# Side-chain changes in a minibinder against translation initiation factor IF-1

The target is translation initiation factor IF-1 from Verrucomicrobiota.

Target sequence: MPGEFTIRAKGIVREYLPPATFLVELANGHRLFARVPFKHRDKVSDIKSDSNVIVEISPTDFSNGVLVLDKD

Starting binder sequence: MSMREVARLLLRVARKIIRLLEKYKTKRVMREVDILVRYIAKNAMTMAMQDPERFRTFVGVAELFLDRLADDEQ

Folding the sequences together gives this model.
């Protein structure tokens, strides 16, 4: 079904773009805006430039994604 | 975009899938690869024809997805 598939990829935080959004660069150089989900809003201050992160991306929109912050 | 370019890009993904499966045939890897292959089968041609740059980005991100699957198995 279109839009159901999401891709998780590793990236590096390049810039904080408040509120709760970061510019992330994937290993292949692709850049996107990744947001922190509301349930993790307390973790925004822990995410620093040059941090390694995982982003979740829909193939329908490679310009925007969601940071994956669940440890469990 | 030309059909030759679409085929070339999809072959890049296919080769990476084959190499991943030669090393790791866990239930998790097989399931994740199946999801990707089904998505490609349903959507890749339409994406390539309607939005060539999105298709090129998709291929690149799909390759990173496969890299992450391999890393998780190590």

All structures and effects on binding described here come from computation, and none has been measured.

## 1. R68A

The change R68A is predicted to diminish binding. In the starting design, Arg68 on the binder's third helix lies against target Arg8 and Lys10 and forms a hydrogen bond with the Arg8 backbone. The mutant cannot be placed reliably on the target, so its contacts are unknown, but alanine is probably too short to cover this patch. The starting design is retained.

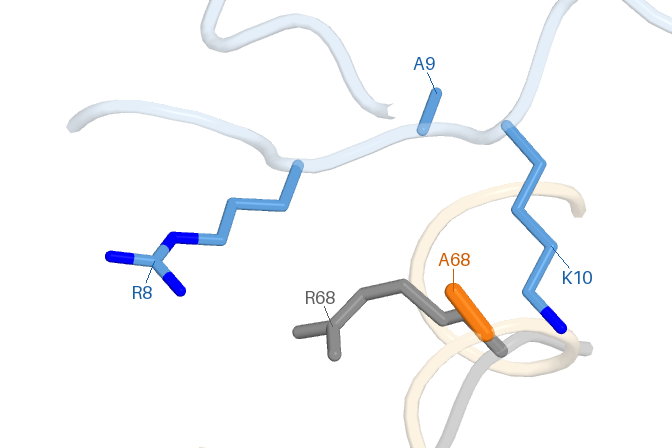
R68A beside target Arg8, Ala9 and Lys10, with the old side chain in gray, the new one in orange and target residues in blue. In every panel, a dashed line is a polar contact in that particular model; the discussion ignores those that don't recur across predictions.

## 2. R54M

The R54M mutant is expected to be a weaker binder than the starting design and is set aside. Binder Arg54, also on the third helix, rests against target Phe62. Methionine offers a long, flexible chain but lacks the charge and hydrogen-bond donors of arginine. Their loss may matter, although the modelled complex is too uncertain to show how.

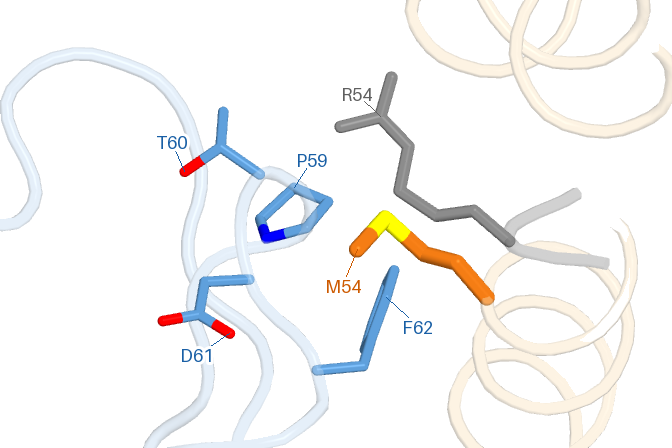
R54M next to the target loop from Pro59 to Phe62.

## 3. R68Y

For R68Y, the predicted effect is strongly positive, and this mutant becomes the best design so far. Binder Tyr68 gives up the hydrogen bond to the backbone of target Arg8, but still lies against Arg8 and Lys10 and now reaches Ile54. Nearby, binder Phe65 gains contact with target Arg8. A bulky, uncharged side chain plausibly suits a surface formed by an isoleucine and the hydrocarbon stems of basic residues, where another positive charge could be repelled.

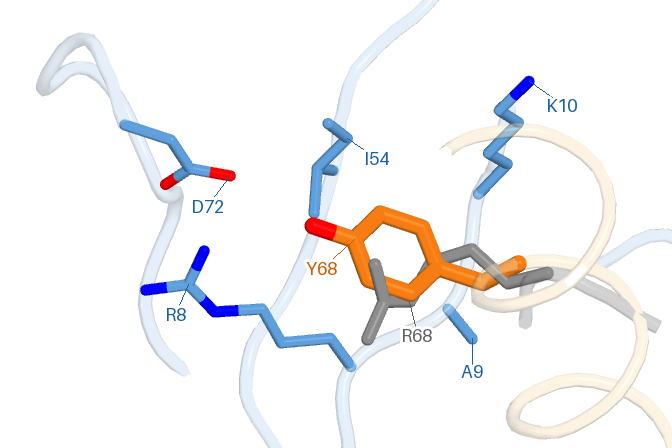
R68Y among target Arg8, Ala9, Lys10, Ile54 and Asp72.

## 4. V61L

Added to R68Y, the change V61L is predicted to boost binding and is carried forward. In the middle of the binder's third helix, Val61 touches target Ile7 and Phe62; leucine keeps these partners and extends to His30. Binder Phe65 also picks up target Phe5, whereas binder Phe58 loses target Ile7 and Pro59, and binder Tyr68 loses target Lys10. The longer aliphatic chain seems to fill this largely nonpolar site well enough to outweigh those losses.

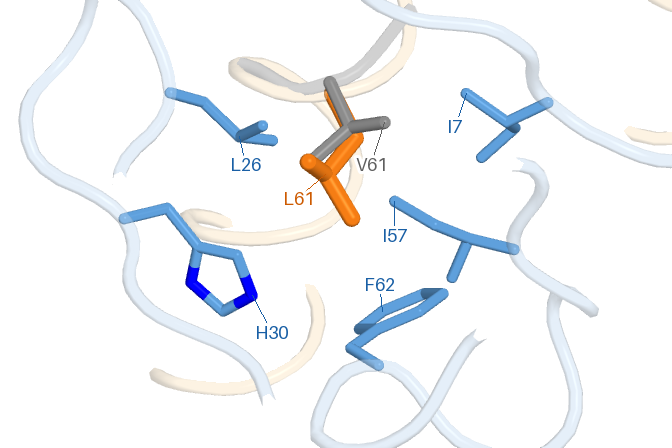
V61L with target Ile7, Leu26, His30, Ile57 and Phe62.

## 5. F65M

By the score, F65M is about level with the best design so far, R68Y+V61L, and is not adopted. Binder Met65 maintains the packing against target Phe5 and Ile7 but not against Arg8. Binder Tyr68 gains target Ala9 and Lys10, while binder Asp71 ceases to pack against that lysine. An aromatic ring appears to be dispensable at position 65.

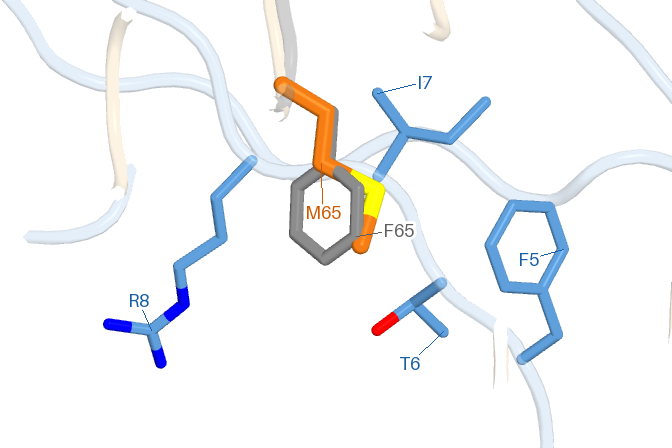
F65M alongside target Phe5, Thr6, Ile7 and Arg8.

## 6. Y68L

The change Y68L is computed to be roughly neutral, so tyrosine stays. Binder Leu68 touches target Arg8 and Ile54, as the tyrosine does, and adds Ala9 and Lys10, while binder Phe65 loses contact with target Arg8. Since an aliphatic side chain does about as well as an aromatic one, nonpolar bulk is probably what this position needs.

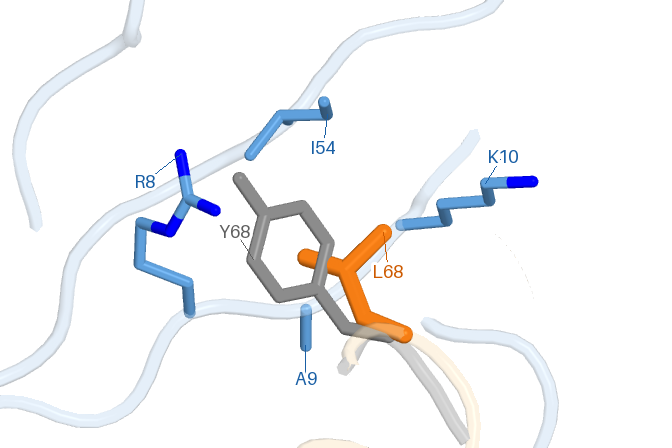
Y68L facing target Arg8, Ala9, Lys10 and Ile54.

## 7. R54L

The predicted effect of R54L is negative, and arginine is kept. In the best design so far, binder Arg54 both leans on target Phe62 and donates a hydrogen bond to the backbone of Pro59. Leucine preserves only the Phe62 contact, and the packing of binder Asp71 against target Lys10 also disappears. Together with R54M, this suggests that a nonpolar chain cannot substitute for the polar end of arginine beside this loop.

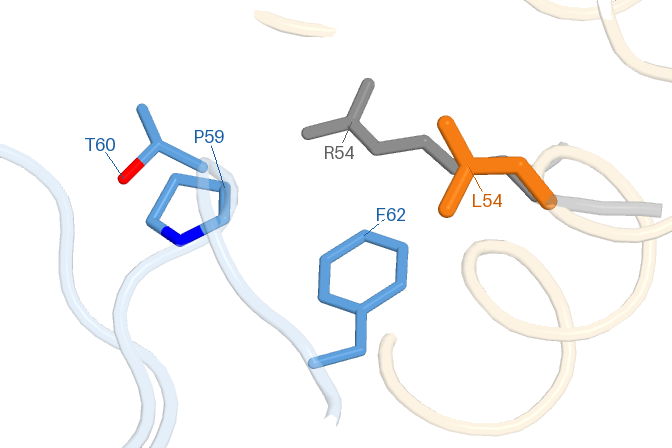
R54L near target Pro59, Thr60 and Phe62.

## 8. L36Y

With L36Y, the design is expected to be a much weaker binder, and the change is dropped. Leu36 sits on the binder's second helix against target Phe5, and tyrosine touches the same residue. The contacts therefore do not explain the result. One possibility is that the larger, more polar side chain fits poorly in the space that leucine occupies.

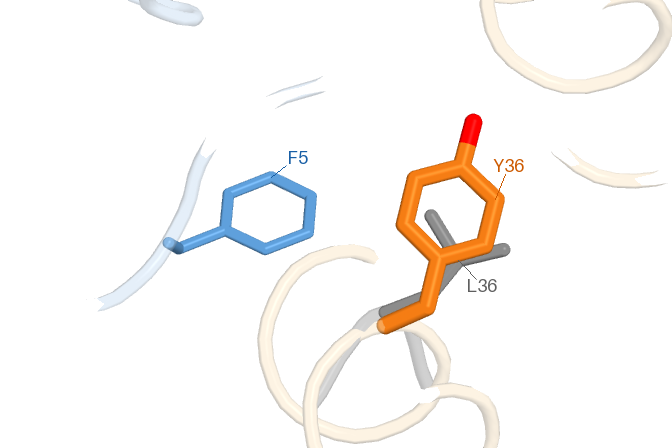
L36Y beside target Phe5.

## 9. L64K+F65Y

The double change L64K+F65Y is computed to be highly unfavorable and is not kept. Beforehand, binder Leu64 covers target Leu26 and Asn28, and binder Phe65 meets target Phe5, Ile7 and Arg8. No dependable arrangement of the complex emerges for the mutant. A charge next to target Leu26 could be costly, as could an added hydroxyl near Ile7, but the two effects cannot be separated here.

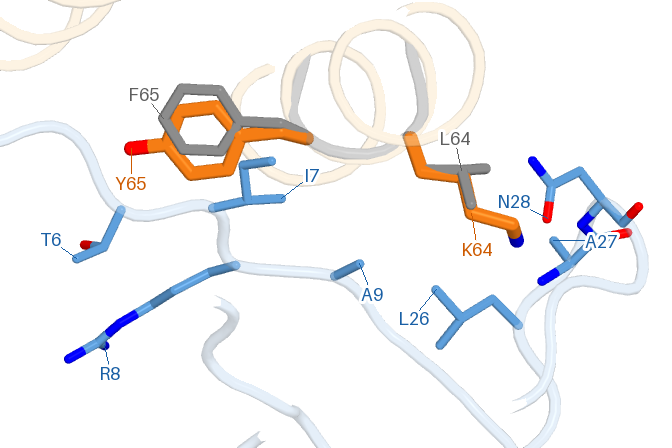
L64K+F65Y laid onto the earlier design's pose, with target Thr6 to Ala9 and Leu26 to Asn28.

## 10. Y39I+Y68K

The Y39I+Y68K mutant is far inferior by the score, so both tyrosines remain. Tyr39, on the binder's second helix, spans target Phe5 and Pro59, while binder Tyr68 lies on target Arg8 and Ile54. How the mutant sits on the target is uncertain. It removes a broad ring at one site and returns a positive charge to a basic patch at the other; either or both could be responsible.

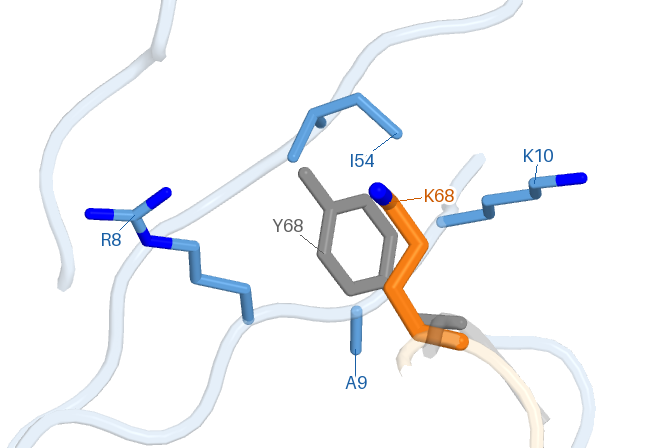
The Y68K change with target Arg8, Ala9, Lys10 and Ile54.

## 11. Y39F

Y39F is predicted to leave binding essentially unchanged and is not carried forward. Binder Phe39 rests against target Phe5 and Pro59 just as the tyrosine does. Aromatic rings commonly pack well against both phenylalanine and proline, and the comparison suggests that the hydroxyl group contributes little here.

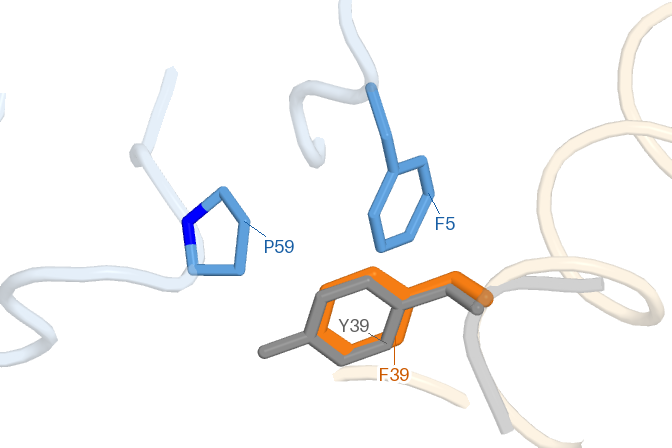
Y39F with target Phe5 and Pro59.

## 12. F65Q

The predicted effect of F65Q is close to neutral, which leaves the best design so far in place. Binder Gln65 stays against target Ile7, loses Phe5, and exchanges packing on Arg8 for a hydrogen bond to its backbone. Binder Asp71 no longer packs against target Lys10. The new bond to the target strand may compensate for the smaller nonpolar surface.

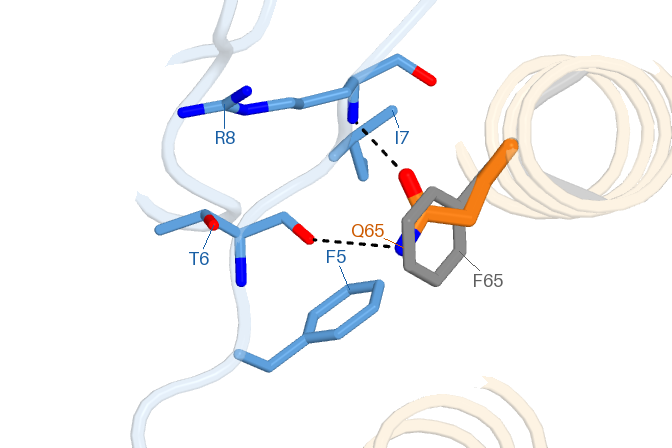
F65Q along the target segment from Phe5 to Arg8.

## 13. L61I

The change L61I is computed to be unfavorable, and leucine is retained. Either isomer at binder position 61 touches target Ile7, His30 and Phe62, and the only loss is the distant packing of binder Asp71 against target Lys10, so the contacts offer little explanation. Isoleucine and valine both branch close to the backbone and both fall behind leucine, which hints that side-chain shape or helix propensity matters.

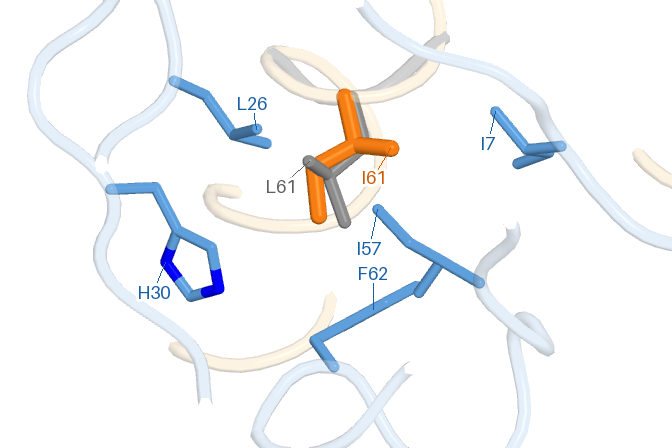
L61I among target Ile7, Leu26, His30, Ile57 and Phe62.

## 14. Y68G

Y68G is predicted to diminish binding sharply and is discarded. Where binder Tyr68 covers target Arg8 and Ile54, glycine makes no lasting contact. Packing is also lost between binder Phe65 and target Arg8, and between binder Asp71 and target Lys10. The result is consistent with a need for bulk at position 68, and the flexibility of glycine may additionally loosen the helix.

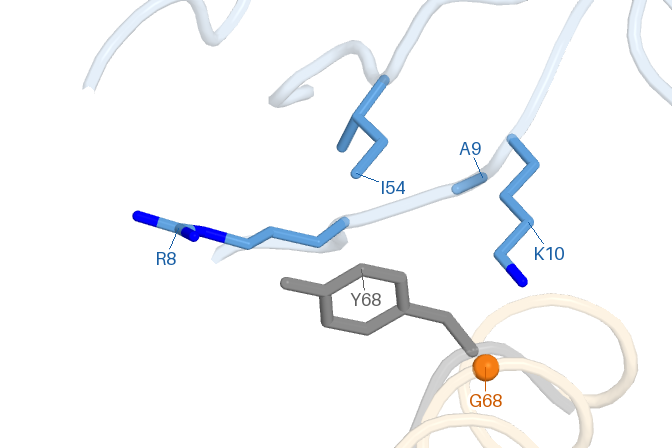
Y68G opposite target Arg8, Ala9, Lys10 and Ile54.

## 15. T57F

The T57F mutant is expected to be a far weaker binder, so threonine stays. On the binder's third helix, Thr57 touches target Phe62, and phenylalanine reaches His30 as well. Binder Leu61 then trades target His30 for Ile57, and binder Phe65 loses target Phe5. Meanwhile, binder Phe58 gains target Pro59, and binder Arg54 adds a hydrogen bond to the backbone of target Thr60. Despite these gains, the large ring may disturb a better fit, perhaps by competing with Leu61 for the target histidine.

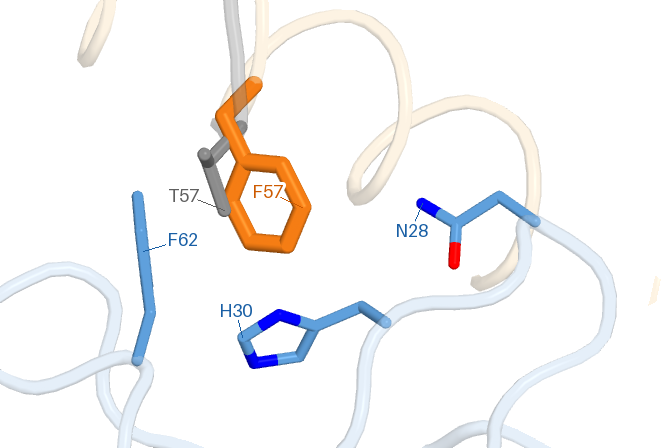
T57F near target Asn28, His30 and Phe62.

## 16. I35Y

I35Y makes no appreciable difference by the score and is not taken up. Ile35, on the binder's second helix, touches target Phe5 in the N-terminal loop, and tyrosine does the same without finding another partner. This position appears to have room for a ring, in contrast to neighboring position 36.

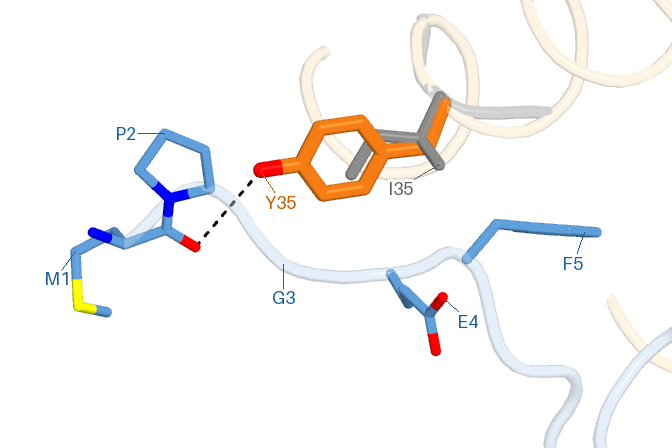
I35Y beside the target's N-terminal residues, Met1 to Phe5.

## 17. L64T

For L64T, the predicted effect is strongly negative, and the change is rejected. Binder Thr64 touches target Ala9 in place of Leu26 and Asn28, the partners of the leucine. A new hydrogen bond from binder Arg54 to the backbone of target Thr60 does not make up the difference. Threonine is probably too short and polar to cover the Leu26 patch. Losing Leu64 may thus also have contributed to the outcome of L64K+F65Y.

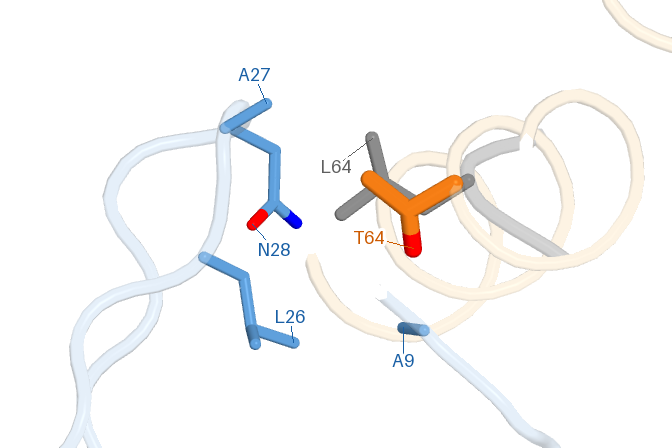
L64T with target Ala9, Leu26, Ala27 and Asn28.

## 18. I35L+F65H

The pair I35L+F65H is predicted to boost binding, and both changes are kept. Binder Leu35 holds on to target Phe5 and also reaches Gly3. Binder His65 stays against target Phe5 and Ile7 and replaces packing on Arg8 with a hydrogen bond to its backbone. Binder Asp71 loses its packing against target Lys10, although a salt bridge links them. Histidine may unite the ring contacts of phenylalanine with the hydrogen bond of glutamine, but neither change is tested alone, so the gain cannot be assigned to either.

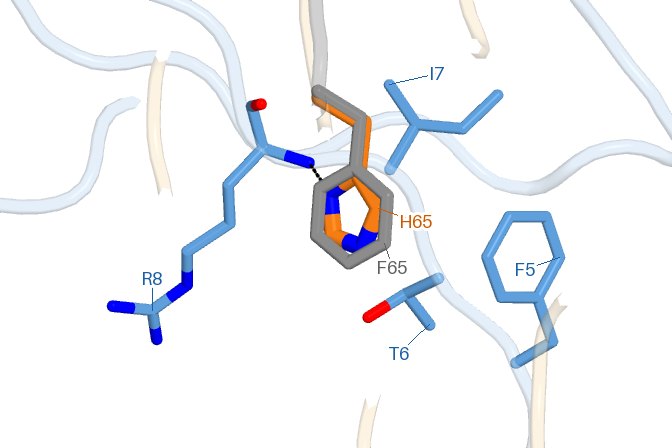
The F65H change beside target Phe5, Thr6, Ile7 and Arg8.

## The final design and the preferences of the target

The best design overall carries I35L+V61L+F65H+R68Y. It is expected to be a much stronger binder than the starting design, and its interface is modelled with confidence.

Final binder sequence: MSMREVARLLLRVARKIIRLLEKYKTKRVMREVDLLVRYIAKNAMTMAMQDPERFRTFVGLAELHLDYLADDEQ

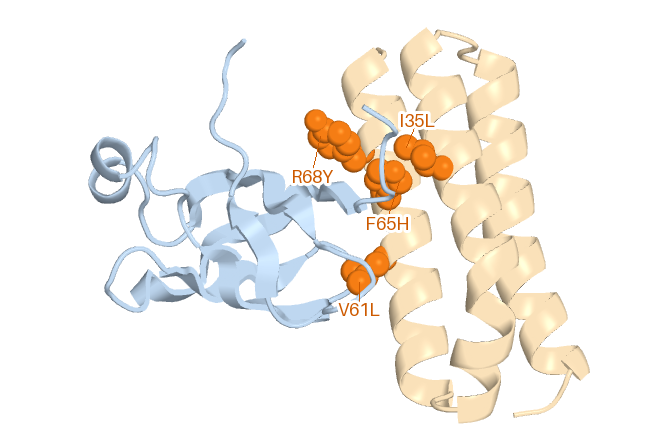
The whole final complex, with the target in pale blue, the binder in pale orange and the side chains that differ from the start as orange spheres.

The predictions favor a largely nonpolar face on the binder's third helix. Leucine is preferred at position 61, against target Ile7, His30 and Phe62, and at position 64, against target Leu26 and Asn28. Position 68 calls for a large, uncharged side chain, tyrosine or leucine, that reaches target Ile54. Polar contacts flank this face: binder Arg54 bonds to the backbone of target Pro59, and binder Asp71, which is never varied, pairs with target Lys10. Position 65 accepts phenylalanine, methionine or glutamine about equally, and histidine there is favored in combination with Leu35.

On the second helix, binder positions 35, 36 and 39 gather around target Phe5. Position 35 is tolerant, position 36 favors leucine over tyrosine, and position 39 takes either tyrosine or phenylalanine.

The predictions argue against alanine or glycine at binder position 68, and probably against a positive charge there. They also disfavor methionine or leucine at 54, valine or isoleucine at 61, threonine at 64, and a bulky ring at 36 or 57, even where that ring preserves or adds contacts.